Building a Binder for a GNAT Acetyltransferase, One Mutation at a Time

Our target was an acetyltransferase of the GNAT family, enzymes that move an acetyl group from acetyl-CoA onto another molecule. Everything in this talk, structures and outcomes alike, was computed; nothing was measured at the bench.

The target's sequence: MYTDKDLTIRPVTEEDLYALWTLTYKEEAPEWKQWDAPYYEHKTLSFDDYLKEKEKRIGQDDFWIIEVEGKVIGSVSYYWEHKPSQWLEMGIAIYDSGYWSGGYGTRALRLWITHLFNTLPLVRVGFTTWSGNQRMMKVGEKLGMTLEARLRKCRYYNGKYYDSIRMGLLREEWSRHVL

The binder was a 94-residue minibinder, and it began like this: RSARARAFLALLERLRQAERDGASDDELRRLIDQVVDAFQPLRLDYPWLSFGEPISFGGRGFPFNNFPDNIRAYFKDGELDKYLSNAIDAVRIL

Co-folded model of the target and the binder:
Amino acid sequence: MYTDKDLTIRPVTEEDLYALWTLTYKEEAPEWKQWDAPYYEHKTLSFDDYLKEKEKRIGQDDFWIIEVEGKVIGSVSYYWEHKPSQWLEMGIAIYDSGYWSGGYGTRALRLWITHLFNTLPLVRVGFTTWSGNQRMMKVGEKLGMTLEARLRKCRYYNGKYYDSIRMGLLREEWSRHVL
Amino acid sequence: RSARARAFLALLERLRQAERDGASDDELRRLIDQVVDAFQPLRLDYPWLSFGEPISFGGRGFPFNNFPDNIRAYFKDGELDKYLSNAIDAVRIL
């Protein structure tokens, strides 16, 4: 686990499951979904169905919670874009809108990048977002990430076309920045 | 969900069960080949499965980016059960 003042990132425990489910799969239209790939459908799960896969959520290396003063507010994650090349994509969500300002996203993702570079033989990290999520693009900029792709008008949402955005960071860039 | 997606889901579940039952590496590789072969036509019904899915939210990203290479890497690294569970969940949502 990693801590920056009042913010901690750590693996999921069984005690987190109800809070996580409440923030994510309980609601058809959670407020955070309008920023997190809203051009894709959000599905609900019952708590019982959520619990069927609890062993795949607890203690996993690719999905950690973001906790502020003991309160679960979000998550950090990754998935492999191409595992043989050690190319992953990071994810971050702040589910609690009270924490959308104040730099929590940047602080959480900084800890996550540090963890990933310390524990995996990565040459890079990155994430995909969309041009409607200015906040996430700013997070990438603050972390010293490079805009690597802008796929124009490939995301349709609320009657408008937006761009797909990829940002990336090389290990040598992170080592210079952090050190 | 399409008939291809139902067939693909059945193959994923069969592979996961075979691993949990202690099937040999050769048998698991054969089942992986069948799963990989079933993935290609699935893109006719769900074209977005071929593209890198951007962001995980409340969960993980979609597991189908570079699916043939990724599933084999998860198998080689001893992480196949976790990967299959994610893939099964993703197909069930279709």

In the starting model, the binder's middle loops and its fourth helix lay along the target strand holding Tyr79, Trp80, Glu81 and His82, and reached Lys83 just beyond. Binder Asn65 and Asn66 hydrogen-bonded to target Glu81, Asp69 to His82, and Asn70 to the backbone of Trp80, Glu81 and Lys83. Ala73 and Tyr74 packed nearby, while Asp77 and Glu79 formed salt bridges with Lys83. Elsewhere, binder Arg60 and Lys82 paired with target Asp62. Less comfortably, binder Arg16 and Arg20 sat near Lys56, a like charge.

The first round joined two mutations, Pro54 to Met in a loop and Asp77 to Ala in helix 4. Predicted binding was about level, so the working design stayed as it was. Pro54 had packed on target Thr128; Met54 packed on Tyr79 instead, and its backbone hydrogen-bonded to Tyr40. Ala77, having no charge, gave up the salt bridge to Lys83. Perhaps the new contacts offset that loss, but the pair can't tell us.

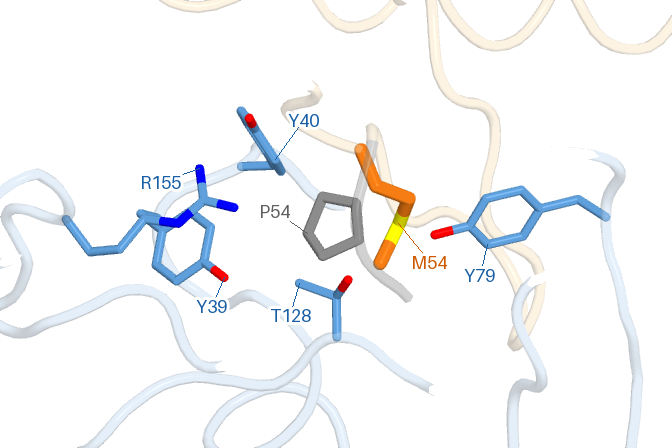
Pro54 to Met, with the old side chain in gray, the new one in orange and target residues, including Tyr40, Tyr79 and Thr128, in blue. Each close-up shows one of several predicted models, with close polar atoms joined by dashes; a bond that most other predictions lack is treated as absent in the text.

Next came Arg60 to Ser, in strand 2. It ranked about even with the working design and was not kept. Arg60 had formed a salt bridge with target Asp62, whereas the short, uncharged Ser60 held no steady contact. That salt bridge, it seems, added little to the predicted binding.

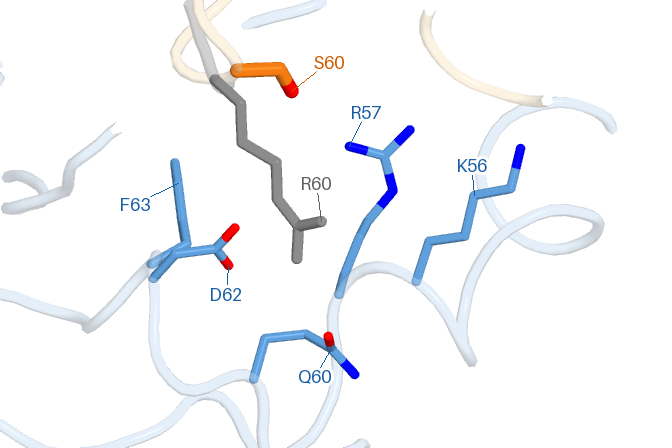
Arg60 to Ser, shown near target Asp62 and Phe63.

The following round paired Pro54 to Thr with Asn66 to Arg, both in loops. Again the ranking hardly moved, and neither mutation was carried forward. Thr54 hydrogen-bonded to and packed on target Tyr79 in place of Thr128. Arg66 exchanged Asn66's hydrogen bonds to Glu81 for a salt bridge with the same residue, and also packed on His82 and Trp87. One polar link to an acidic residue had probably stood in for another.

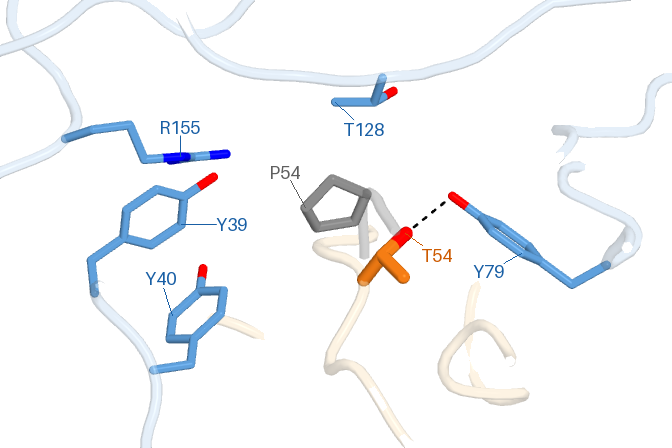
Pro54 to Thr, with target Tyr40, Tyr79 and Thr128 among the residues drawn.

Then two charges were reversed together: Glu53 to Lys in a loop and Lys82 to Glu in helix 5. There was no real change in predicted binding, and the working design stood. Lys53 gained a hydrogen bond to the backbone of target Thr128, and its own backbone bonded to Tyr40. Glu82, however, lost the salt bridge to Asp62 and left two negative charges close together. A gain and a cost may have cancelled, though neither was tested alone.

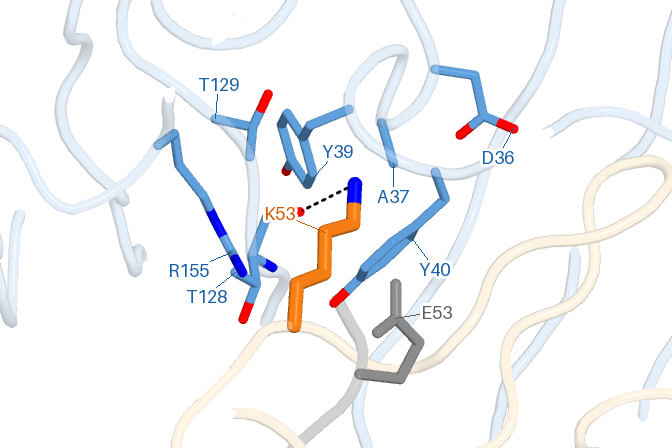
Glu53 to Lys, with target Tyr40 and Thr128 among the residues drawn.

Ala73 to Trp, in helix 4, was the next mutation. It ranked far lower and was dropped. Ala73 had packed against target Lys83 and Pro84; with Trp73, the model no longer settled on a trustworthy placement of the binder. The likely reason is size, since a large aromatic ring had to fit where a methyl group had been.

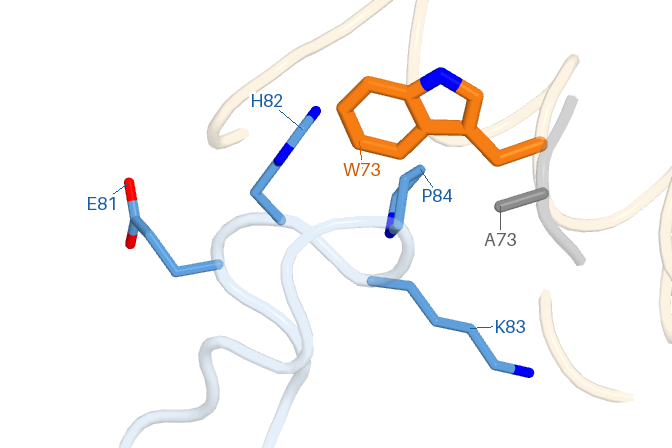
Ala73 to Trp, shown with target Glu81, His82, Lys83 and Pro84.

Position 60 came up again, this time as Arg60 to His. Predicted binding was much the same, and Arg60 remained. His60 lost the salt bridge to target Asp62 but hydrogen-bonded to Arg57 and packed on Phe63. As with Ser60, losing the charge pair cost nothing clear.

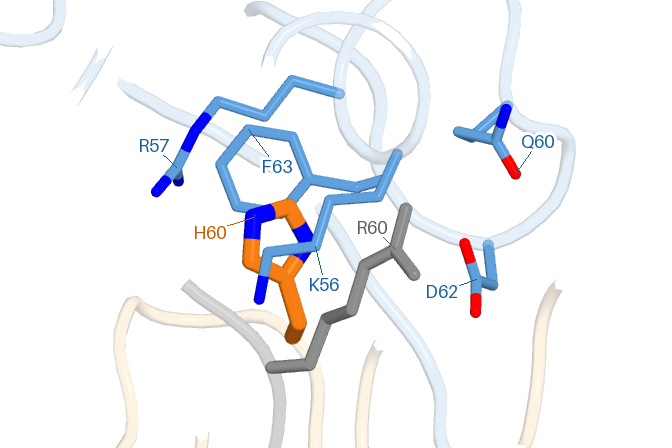
Arg60 to His, with target Arg57, Asp62 and Phe63 among the residues drawn.

In the next round, Asn65 became His, in the loop facing target Glu81. The two versions were nearly tied, so Asn65 stayed. His65 gave up the hydrogen bond to Glu81 but still packed on it, and added packing on Tyr79. That aromatic contact possibly made up for the lost polar one.

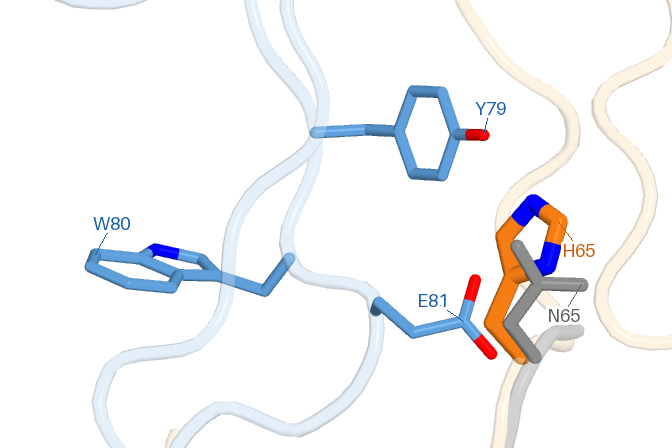
Asn65 to His, shown with target Tyr79, Trp80 and Glu81.

Glu79 to Leu followed, in helix 5. It made no appreciable difference and was set aside. Glu79 had paired with target Lys83, while the uncharged Leu79 only grazed it. Asp77 was still there to pair with Lys83, which may be why the loss was tolerated.

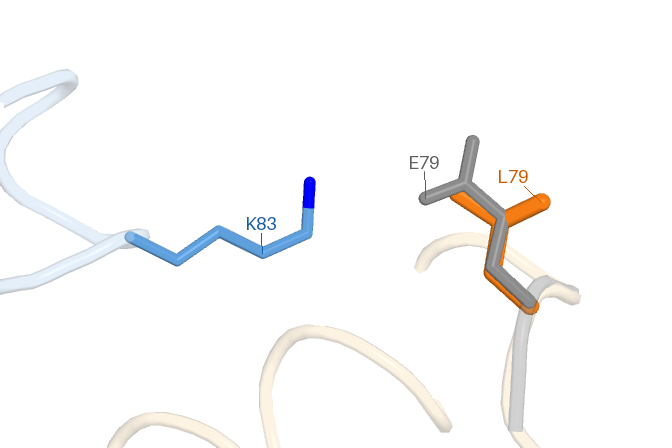
Glu79 to Leu, shown with target Lys83.

Phe51 to Leu, at helix 3, was tried next. Predicted binding was far stronger, and Leu51 entered the working design. Phe51 had made no steady contact, and Leu51 itself only brushed target Arg166. The other changes lay around it: binder Arg16 now formed a salt bridge with Glu53 of the target, Trp48 packed on Tyr40, and the backbone of Gly52 hydrogen-bonded to Arg166. These contacts fit a better-seated binder, but they don't explain so large a gain.

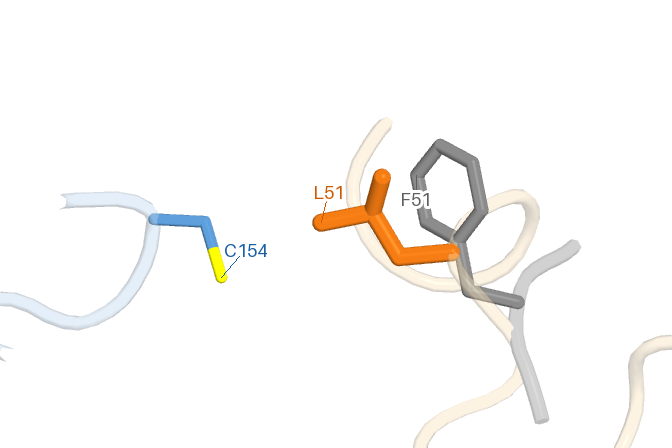
Phe51 to Leu, with the old binder laid onto the new pose and target Cys154 drawn.

On that new background, Arg60 to Lys and Gly61 to Val were tested together in strand 2. The pair ranked lower, and the working design was left alone. Lys60 kept the packing on target Phe63 but lost the salt bridge to Asp62 and sat near Arg57, a like charge. Val61 packed on Tyr79. Away from the mutations, Arg16 lost its salt bridge to Glu53, and Pro54 its packing on Thr128. Which mutation did the harm was left open.

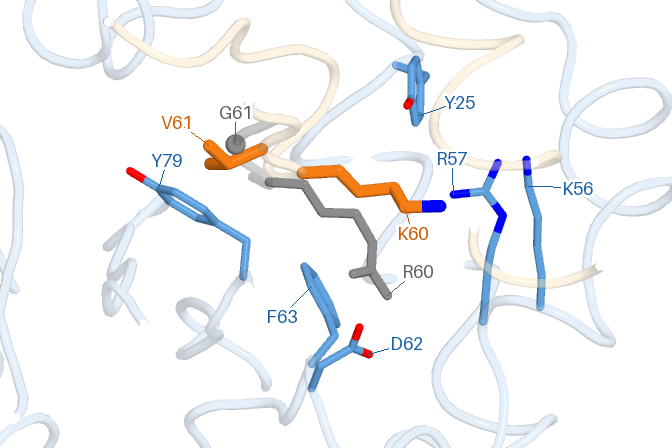
Arg60 to Lys and Gly61 to Val, with target Arg57, Asp62, Phe63 and Tyr79 among the residues drawn.

The next mutation was Pro63 to Ser, in a loop. It ranked higher and was carried forward. Pro63 had packed on target Tyr79 and Glu81; Ser63 kept the Tyr79 packing and hydrogen-bonded to Glu81. A small polar side chain probably suited this acidic neighbor better. The gain came even though Glu79 lost its salt bridge to Lys83 in this model.

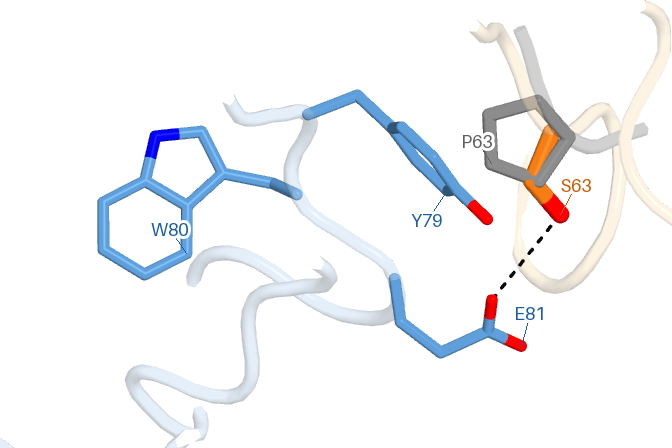
Pro63 to Ser, shown with target Tyr79, Trp80 and Glu81.

Asp69 to Glu, in helix 4, came after that. Predicted binding was essentially unchanged, and Asp69 was retained. Both side chains hydrogen-bonded to target His82 and packed on it. The two share the same acidic group, so the extra length apparently mattered little.

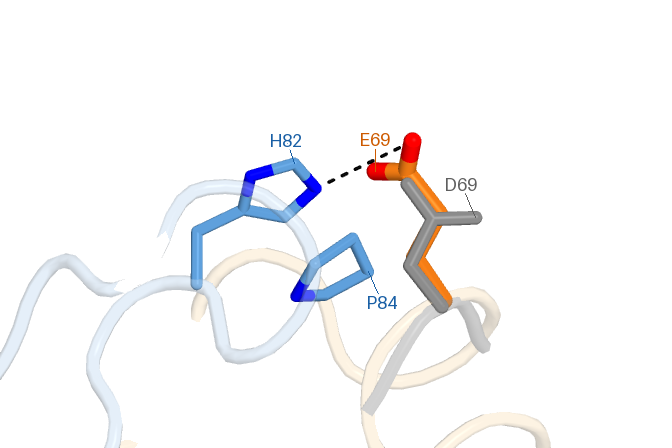
Asp69 to Glu, shown with target His82 and Pro84.

Two mutations then went in together, Tyr74 to Asp in helix 4 and Asp89 to Ser in helix 5. Predicted binding was stronger, and both joined the working design. Tyr74 had packed on target Trp80 and Lys83; Asp74 formed a salt bridge with Lys83 instead, and Glu79 regained its own. Neither Asp89 nor Ser89 held a steady contact. An acid beside a lysine is a plausible source of the gain, but the two were never separated.

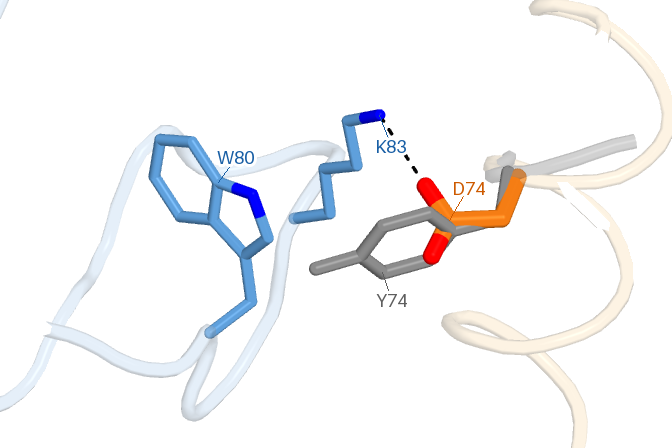
Tyr74 to Asp, shown with target Trp80 and Lys83.

Another pair followed: Asn70 to Ser in helix 4 and Glu79 to Gln in helix 5. This one ranked far lower and was rejected. Asn70 had hydrogen-bonded to the backbone of target Trp80, Glu81 and Lys83, and the shorter Ser70 barely met Glu81. Gln79 lost the salt bridge to Lys83. Since Glu79 to Leu had been tolerated earlier, on a different background, suspicion falls on Asn70, without proof.

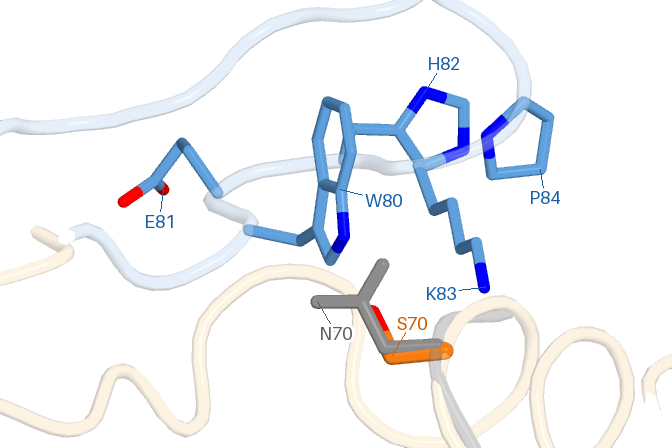
Asn70 to Ser, with target Trp80, Glu81 and Lys83 among the residues drawn.

Arg60 was revisited once more, as Arg60 to Met. The ranking was about equal, and Arg60 kept its place. Met60 lost the salt bridge to target Asp62 and made only light contact with several residues, among them Phe63 and Tyr79. Once again, that charge pair looked dispensable.

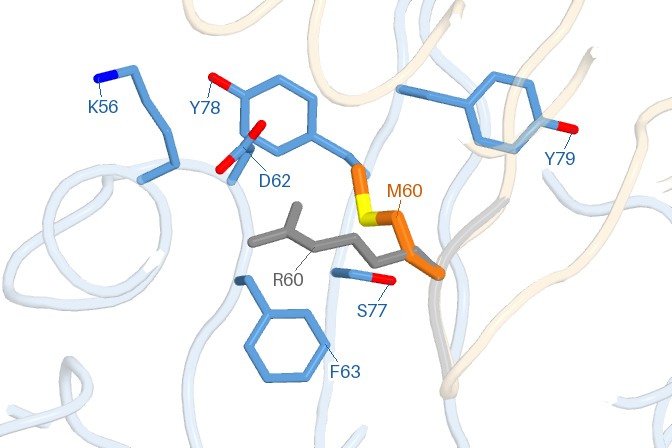
Arg60 to Met, with target Asp62, Phe63 and Tyr79 among the residues drawn.

Trp48 to Glu in helix 3 and Asn65 to Arg in the loop were the next pair. Together they ranked higher, and both were kept. Arg65 replaced a hydrogen bond to target Glu81 with a salt bridge, though it also sat near Arg166, a like charge. Glu48 made only slight contact with Tyr40 and Arg155. The opposite charges at Arg65 and Glu81 may have helped, but Glu48's share is unknown.

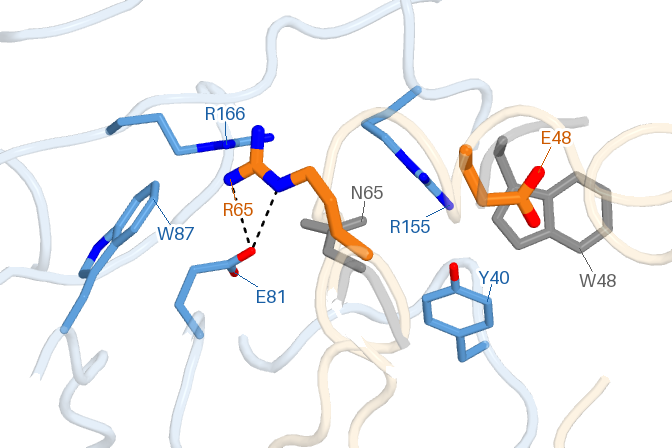
Trp48 to Glu and Asn65 to Arg, with target Tyr40, Glu81, Arg155 and Arg166 among the residues drawn.

The last round was Ala73 to Glu, in helix 4. It came out about even, so Ala73 stayed. Glu73 packed on target Lys83 and Pro84 just as Ala73 had, and no new salt bridge appeared. That unchanged packing fits the level result.

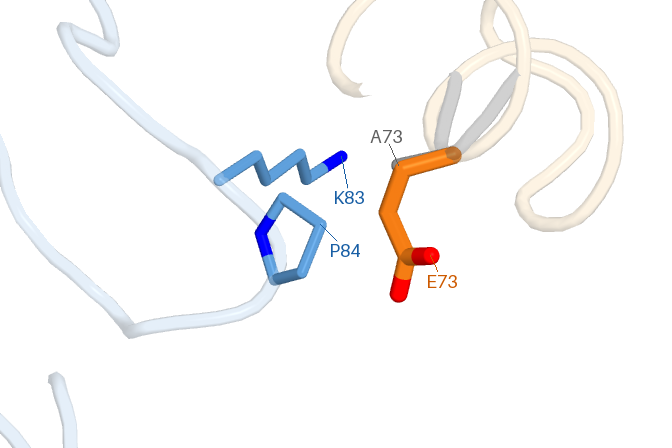
Ala73 to Glu, shown with target Lys83 and Pro84.

The best design overall was therefore the one from the round before, carrying Leu51, Ser63, Asp74, Ser89, Glu48 and Arg65. It ranked far higher than the start, with a confidently predicted interface.

The final sequence: RSARARAFLALLERLRQAERDGASDDELRRLIDQVVDAFQPLRLDYPELSLGEPISFGGRGFSFRNFPDNIRADFKDGELDKYLSNAISAVRIL

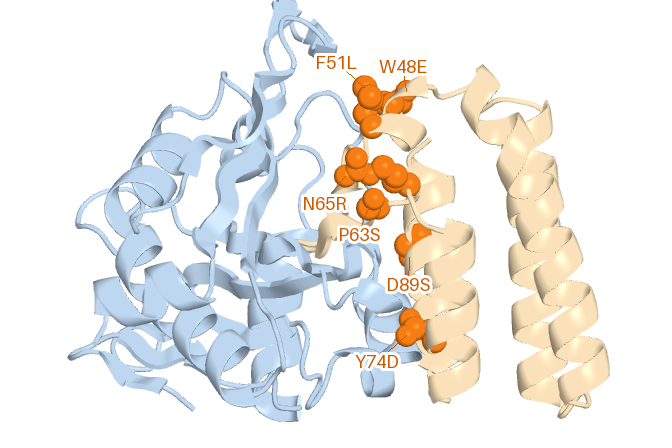
The whole final complex, with the target in pale blue, the binder in pale orange and the side chains that differ from the start as orange spheres.

So what does this target want from a binder? The predictions favored polar partners along the strand around Glu81. At position 63, that meant a small Ser. At 65, Arg came out ahead in company with Glu48, while Asn and His were level earlier. At 66, Asn served well, and Arg was tolerated alongside Thr54. Position 69 wanted an acid for His82, either Asp or Glu. Position 70 is best left as Asn, which reached the target's backbone; its replacement by Ser coincided with a steep loss, though Glu79 had changed too.

Around Lys83, the predictions favored acidic side chains, with Asp74 the promising addition. No single acid there was shown to be essential. Leu51 brought the clearest gain from a single mutation, for reasons the contacts leave unclear. Position 60 was forgiving: Ser, His and Met all matched Arg, and only Lys, tested together with Val61, fell behind. The plainest thing to avoid was a bulky aromatic at position 73, where Ala or Glu fitted against Lys83 and Pro84 and Trp did not.